Mutating a minibinder against a Shimia N-acetyltransferase

The target was a RimJ/RimL family N-acetyltransferase from Shimia, and the sequence used may represent one domain of the protein.

Target sequence: MYGFHALADVPPQLLLSQMNDPRVAEHLPLLRGAFDHAALERFLDGKAARWKGDGLGHWAIWHEGKFLGWGGFEKDGDVWDFGLVLVPEAFGHGGAIARQMVAFAQKDKRIDTIQFLLAPTRRSVKALERMGAVETEKARHDGQTFRRFLLNVS

The site combined the target's N-terminal strand (Y2 to H5) and neighboring M1 with a helical face running from R99 to K107, along with W51 on another helix and W59 on another strand. It offered both exposed backbone for hydrogen bonding and aromatic side chains for packing.

The starting minibinder, 82 residues long: MSYDVFLEYEDKNGYPQILVFNFDEDDDIDVDDDDDELDEFLKNIKDPKVRKKAKKIAKKFLKYVRSRGFKPLSIFISEFED

This is the structural model for those sequences.
Amino acid sequence: MYGFHALADVPPQLLLSQMNDPRVAEHLPLLRGAFDHAALERFLDGKAARWKGDGLGHWAIWHEGKFLGWGGFEKDGDVWDFGLVLVPEAFGHGGAIARQMVAFAQKDKRIDTIQFLLAPTRRSVKALERMGAVETEKARHDGQTFRRFLLNVS
Amino acid sequence: MSYDVFLEYEDKNGYPQILVFNFDEDDDIDVDDDDDELDEFLKNIKDPKVRKKAKKIAKKFLKYVRSRGFKPLSIFISEFED
């Protein structure tokens, strides 16, 4: 059983441990320095602001009582960006979580199009293509280039 | 065929939460359920064995959420190939 719950309810040490793990941090190029309690507070405040502003946001993701990471939907212009950051031990859950969130989006009247932004280090996109996502123009954020995929769910 | 049963609910602070249970048609889930309230979310699922399993899961989700005073928002099922 998967659970999608409030990020603010995650024990702080689980988030601190995740975000300071080099295997996670290497995929989060916007992290600067160690992820301390002040950074955690800013992170949680930022995520709460997205929930308030967009009406959707990111959840803490659990499976069988174990913290897997966080992810969900944030508005990016006319599309909804799907983000997912897993602990290394949970990388095998990525496909199931993505499938579940696409199915959720298909039922949510607010979501017409899902955006997937992939780091240049991403090796395979076959799962996205099987779901019907189509690669579009690359996106740039903070001087970095991302592969961009769109999936229509309306 | 595999299935995800979803329950979206609102916690005591008004935050949306989601439960998802995955099963496939061959999973051993002990079932005996005639709850008509749960037939609507299964209207596109014709296999009686799958319908019974999904109702069992949905009933457990609703019992959990209601016993804690949480508000159910929606329930649905998704069908997919492995």

The binder's second strand lay along the target's N-terminal strand, with backbone hydrogen bonds joining binder I18 to target F4 and binder V20 to target Y2. Its first and third strands met the helical face. All structures and binding outcomes described here were computed predictions, and none was measured. Each variant was made from the baseline, meaning the best design so far, and compared with it. Mutations always refer to the binder.

1. When the binder underwent Q17E, its complex with the target was predicted to form about as readily. The original glutamine, on the second strand, packed against target H5 and hydrogen bonded to it. Glutamate has nearly the same shape and did both jobs too. It also placed a negative charge near target D9, at no evident net cost. The starting design remained the baseline.

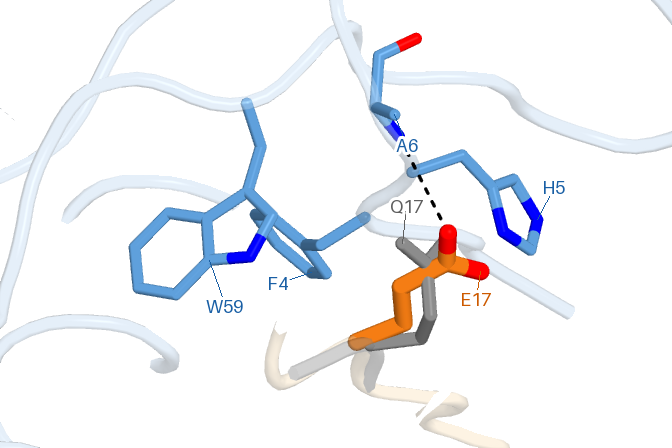
Q17E beside target F4, H5, A6 and W59, with the old side chain in gray, the new one in orange and target residues in blue. Only one of the repeated predictions is pictured each time, with dashes for its possible hydrogen bonds; the text follows the consensus of the predictions, so the two can differ.

2. The next variant modeled was D4L/L19Y/F76S, and it appeared to impair binding severely. No reliable bound arrangement emerged, so only the old contacts could guide interpretation. Binder D4, on the first strand, had formed a salt bridge with target R99, which leucine cannot do. Binder F76, on the third strand, had covered target A103, F104 and K107, a surface that a small, polar serine would probably leave exposed. Binder L19 had only grazed the target's N-terminal strand. Any of the three mutations could have contributed, and none was kept.

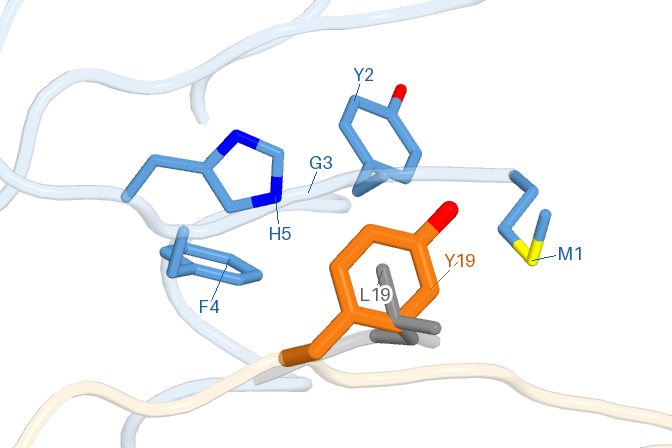
L19Y with target M1, Y2, G3, F4 and H5.

3. Basically, E8V/Q17E/K49L pushed predicted binding upward. On the first strand, binder E8 had scarcely reached target F104, whereas valine packed against it. A nonpolar, strand-favoring side chain plausibly suited that aromatic ring better than a carboxylate did. Binder E17 retained the glutamine's contacts with target H5, and position 49, on the second helix, made no lasting target contact as lysine or leucine. Since Q17E alone had been neutral, E8V was the likeliest explanation, although it was never tested by itself. All three mutations entered the new baseline.

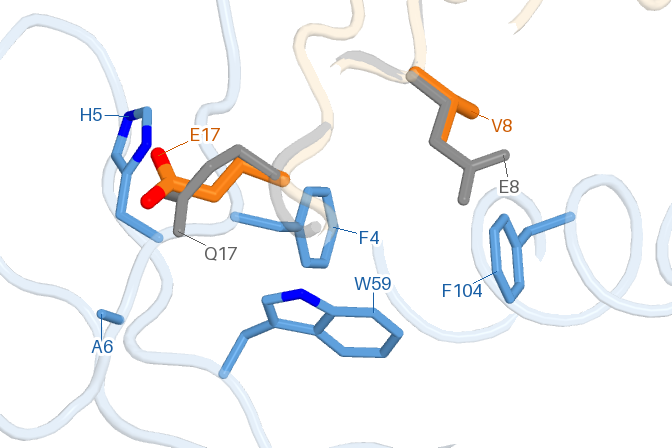
Q17E and E8V with target F4, H5, A6, W59 and F104.

4. With F6Y/P16Q/F61V, the complex was predicted to form far less readily. The variant could not be placed on the target with confidence. In the baseline, binder F6 rested on target Q100 and A103, and binder F61 reached from the second helix to target M1. Binder P16 packed against target W51 while making a backbone hydrogen bond to target W59. The mutations thus added a hydroxyl, shortened a hydrophobic side chain and removed a rigid ring at three separate contact points. Their effects could not be separated, and the baseline stood.

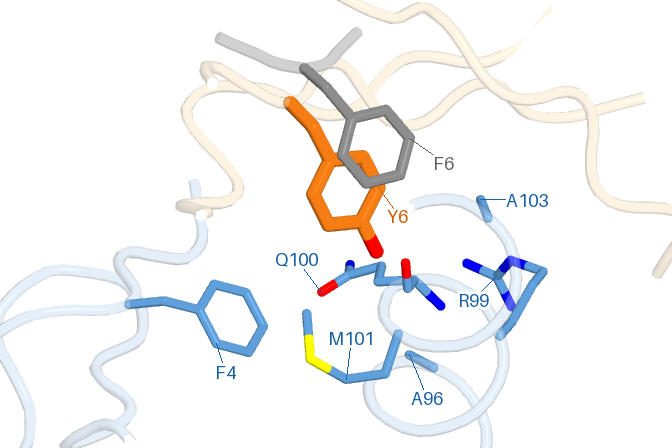
F6Y, laid onto the earlier design's pose, with target F4, A96, R99, Q100, M101 and A103.

5. What was modeled in this case was F6Y/E17L/L19Y, and it appeared to weaken binding. Binder Y6 still packed against target Q100 and A103, so that tyrosine alone was unlikely to explain the lost pose in variant 4. Binder L17 touched target H5 but could not hydrogen bond to it, and binder Y9 lost its own bond to that histidine. Binder Y19 gained packing against target M1 and H5. The added packing may have been a poor exchange for the polar contacts, though no single mutation could be blamed. The variant was dropped.

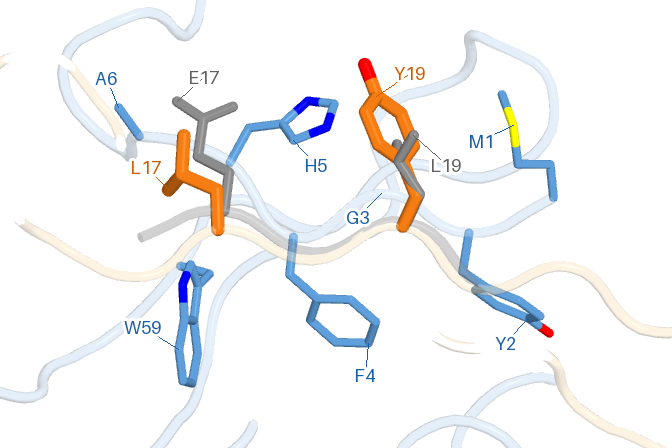
E17L and L19Y with target M1 through A6 and W59.

6. On its own, P16L pushed predicted binding sharply downward. No dependable pose remained. Proline had set its compact ring against target W51 while its backbone hydrogen bonded to target W59. Leucine is also hydrophobic, so the requirement was probably for proline's shape or its restraint of the backbone. The same loss could have accounted for variant 4, which put glutamine here. Proline stayed in the baseline.

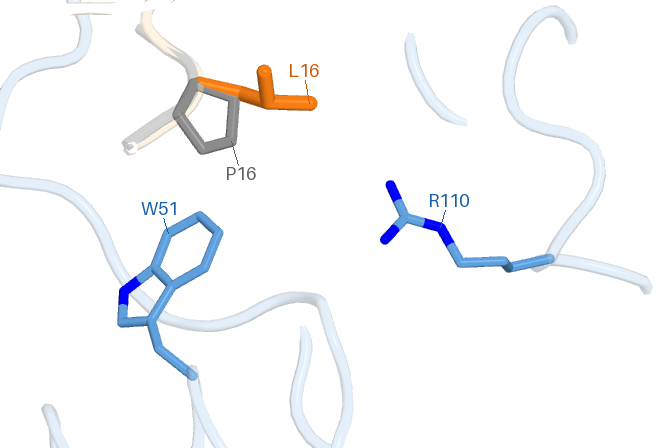
P16L, laid onto the earlier design's pose, with target W51 and R110.

7. When the binder underwent E17A, the complex was predicted to form about as readily. Alanine gave up both the hydrogen bond and the packing against target H5, and only brushed target F4, H5 and W59. The glutamate's contacts therefore seemed to contribute little overall, which also made its lost hydrogen bond a weak explanation for variant 5. The baseline kept E17.

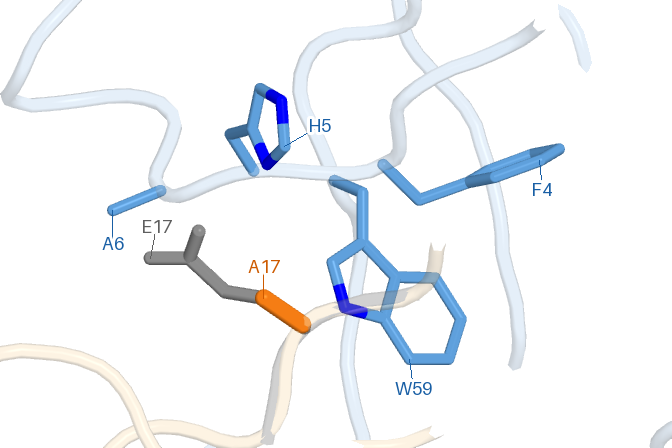
E17A with target F4, H5, A6 and W59.

8. Modeled next was E17G, which appeared to leave binding essentially unaffected. With no side chain, position 17 made only glancing contact with target F4 and W59. Binder Y9 now packed against target H5, perhaps making up for some of what was removed. Even glycine, usually a poor strand former, was tolerated here, but it brought no advantage and was not adopted.

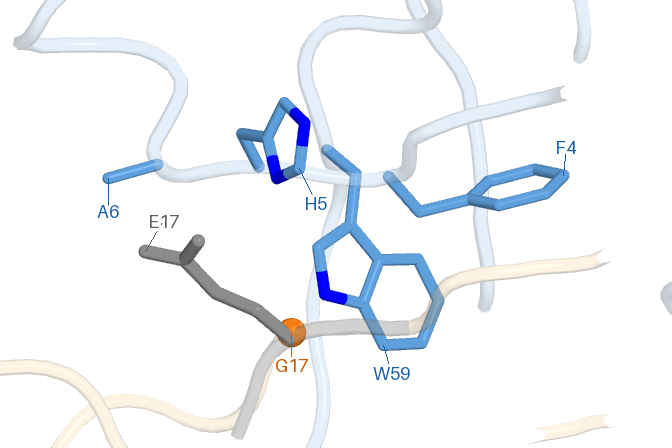
E17G with target F4, H5, A6 and W59.

9. Basically, V20A moved predicted binding nowhere. Valine had packed against target F4 and Q100, and alanine reached only Q100. The backbone hydrogen bond to target Y2 survived, suggesting that strand pairing mattered more at this position than side-chain bulk. The baseline retained valine.

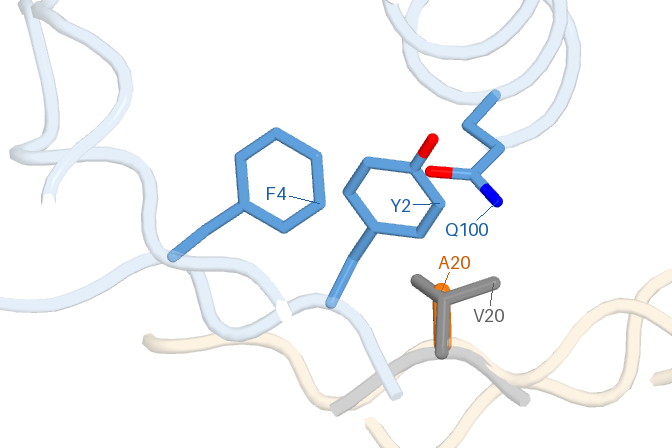
V20A with target Y2, F4 and Q100.

10. With L19S, the complex was predicted to form less readily. Leucine had only skimmed target Y2, G3 and H5, and serine skimmed Y2 alone. Elsewhere, binder F21 lost its packing against target M1, while binder E17 gained a hydrogen bond to the backbone of target A6. Leucine's faint contacts hardly explained the decline, so it may instead have helped hold the pairing strand and its neighbors in position. The serine was not kept.

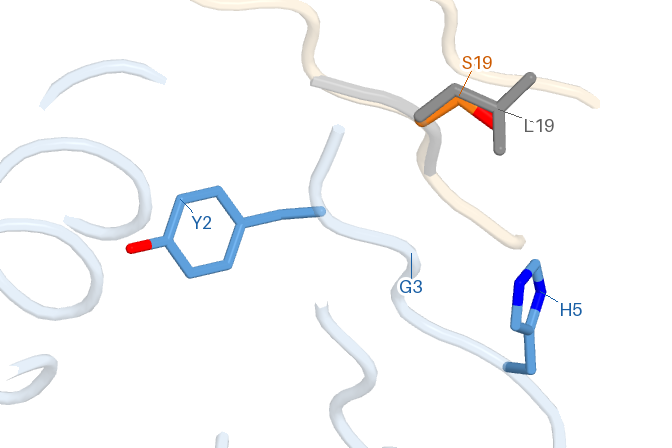
L19S with target Y2, G3 and H5.

11. The mutations modeled here were V8Y/V20S/F80W, and together they appeared to impair binding. Binder Y8 kept the packing against target F104 and added a hydrogen bond to target R110. Binder S20 still paired with target Y2 but exchanged its packing on target F4 and Q100 for a hydrogen bond to Q100. Binder W80, on the third strand, lay against target R99 as phenylalanine had. Binder Y15 gained contacts with target A6, W51 and the H58 backbone, while binder F76 lost its packing on target A103. The larger rings may have shifted the fit, or serine may have been too polar beside target F4. The extra hydrogen bonds did not compensate, and the baseline stood.

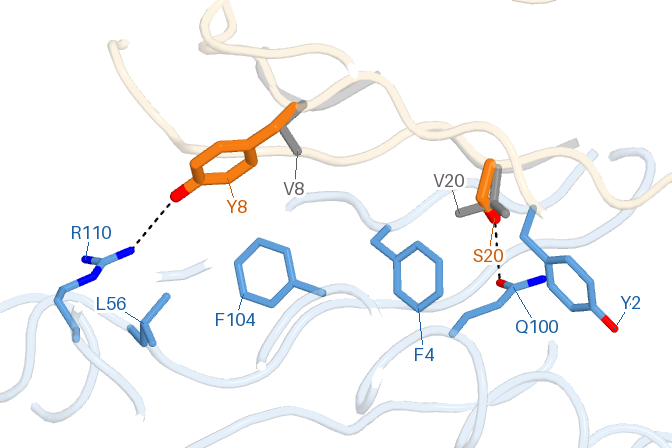
V20S and V8Y with target Y2, F4, L56, Q100, F104 and R110.

12. In effect, Y15I pushed predicted binding neither up nor down. The second-strand tyrosine had packed against target W51, whereas isoleucine made no persistent target contact. That packing seemed dispensable, in contrast to the neighboring binder P16, which met the same tryptophan. Tyrosine stayed in the baseline.

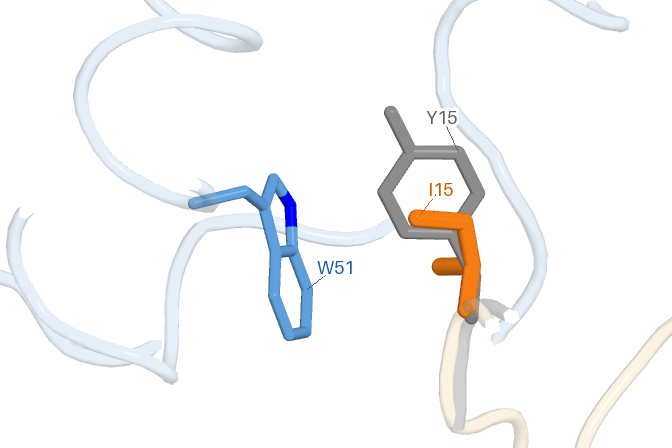
Y15I with target W51.

13. When the binder underwent E17S, the complex was predicted to form about as readily. Serine lost the glutamate's hydrogen bond and packing with target H5 and barely reached target F4, H5 and W59, while binder Y15 picked up packing against target A6. As with alanine and glycine, a long side chain seemed unnecessary here. The baseline was unchanged.

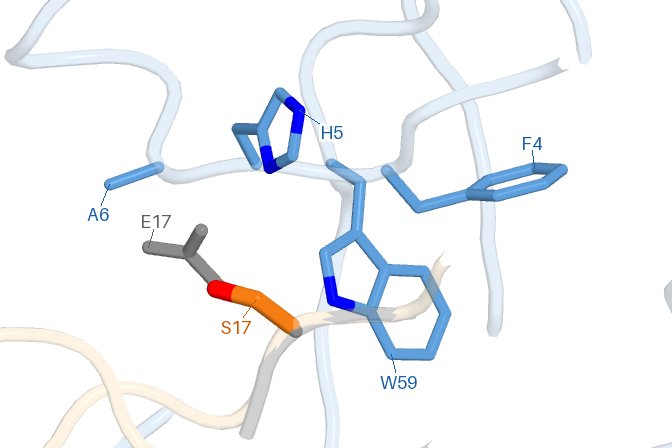
E17S with target F4, H5, A6 and W59.

14. What was modeled in this case was Y9N/V20T/F61Y, and it appeared to impair binding greatly. Asparagine at binder position 9, on the first strand, lost the hydrogen bond to target H5. Binder T20 kept its backbone bond to target Y2 and both packed against and hydrogen bonded to target Q100, but no longer packed on target F4. Binder Y61 still touched target M1, although binder F21 lost that contact, and binder D4 gained contacts with target Q100. Added polarity near target F4 and M1 may have loosened the strand pairing, but the cause was not isolated. None of the mutations was kept.

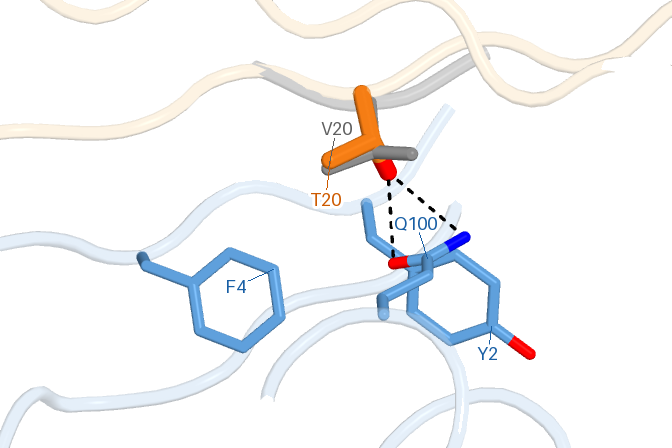
V20T with target Y2, F4 and Q100.

15. Basically, D4E/Y9A/N22Q left predicted binding where it was. The longer binder E4 preserved the salt bridge with target R99 and added packing and a hydrogen bond with target Q100. Binder A9 lost the bond to target H5, and position 22 remained at the fringe of target R99. Binder R68 now hydrogen bonded to target H5, and binder E17 to the backbone of target A6. Gains may have offset losses, but binder Y9 was evidently not essential in this setting. The baseline stood.

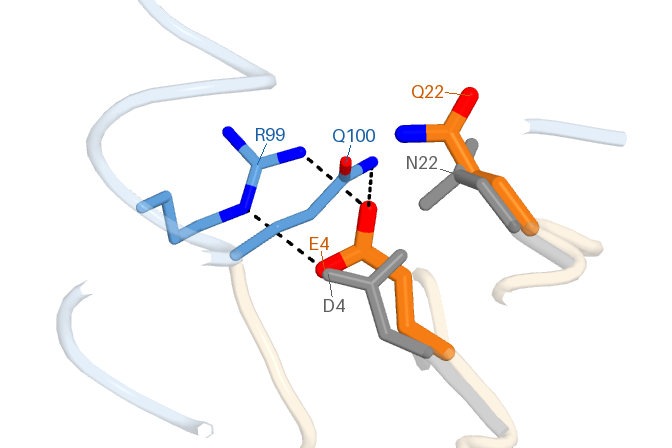
D4E and N22Q with target R99 and Q100.

16. With D34E, the complex was predicted to form more readily. This loop position made no lasting target contact before or after the mutation, which kept the charge and lengthened the side chain by one methylene. The contacts did not explain the improvement, and an effect on the binder's own loop was only a possibility. D34E was carried forward.

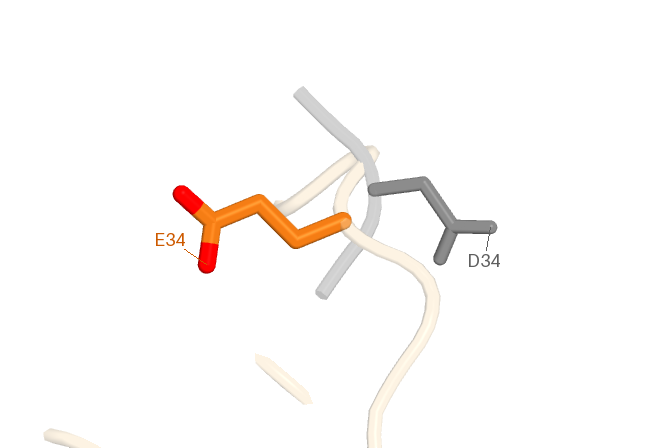
D34E, with no target residue close enough to be drawn.

The best design overall was variant 16, carrying E8V/Q17E/D34E/K49L. It had a confidently modeled interface and was predicted to bind better than the starting design.

Final sequence: MSYDVFLVYEDKNGYPEILVFNFDEDDDIDVDDEDDELDEFLKNIKDPLVRKKAKKIAKKFLKYVRSRGFKPLSIFISEFED

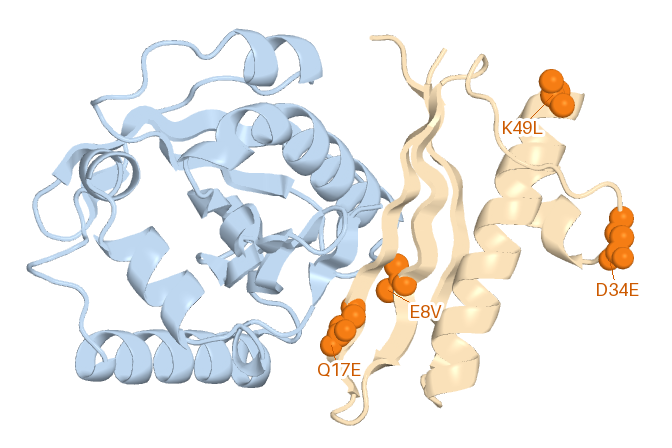
The whole final complex, with the target in pale blue, the binder in pale orange and side chains that differ from the start as orange spheres.

For this target, the predictions favored a binder strand paired with target Y2 and F4 through the backbone at positions 20 and 18. Binder I18, never mutated, also packed against target F4, W59 and F104. The clearest side-chain preferences were proline at binder position 16, against target W51, and leucine over serine at 19. Valine or alanine served at 20, while position 17 accepted glutamine, glutamate, alanine, glycine or serine, and position 15 did not need its aromatic ring.

On the target's helical face, the favored designs offered an acidic residue at binder position 4 for target R99, valine at 8 for target F104, and phenylalanines at 6, 76 and 80. Binder F21 and F61 covered target M1. These assignments rested on contacts and combined mutations, so they were less certain. Away from the interface, glutamate was favored over aspartate at binder position 34 for reasons that remained unclear.

The predictions argued most clearly against replacing binder P16 or putting serine at 19. More tentatively, they disfavored tyrosine at 19, hydroxyl-bearing residues at 20, and trading nonpolar packing for additional hydrogen bonds.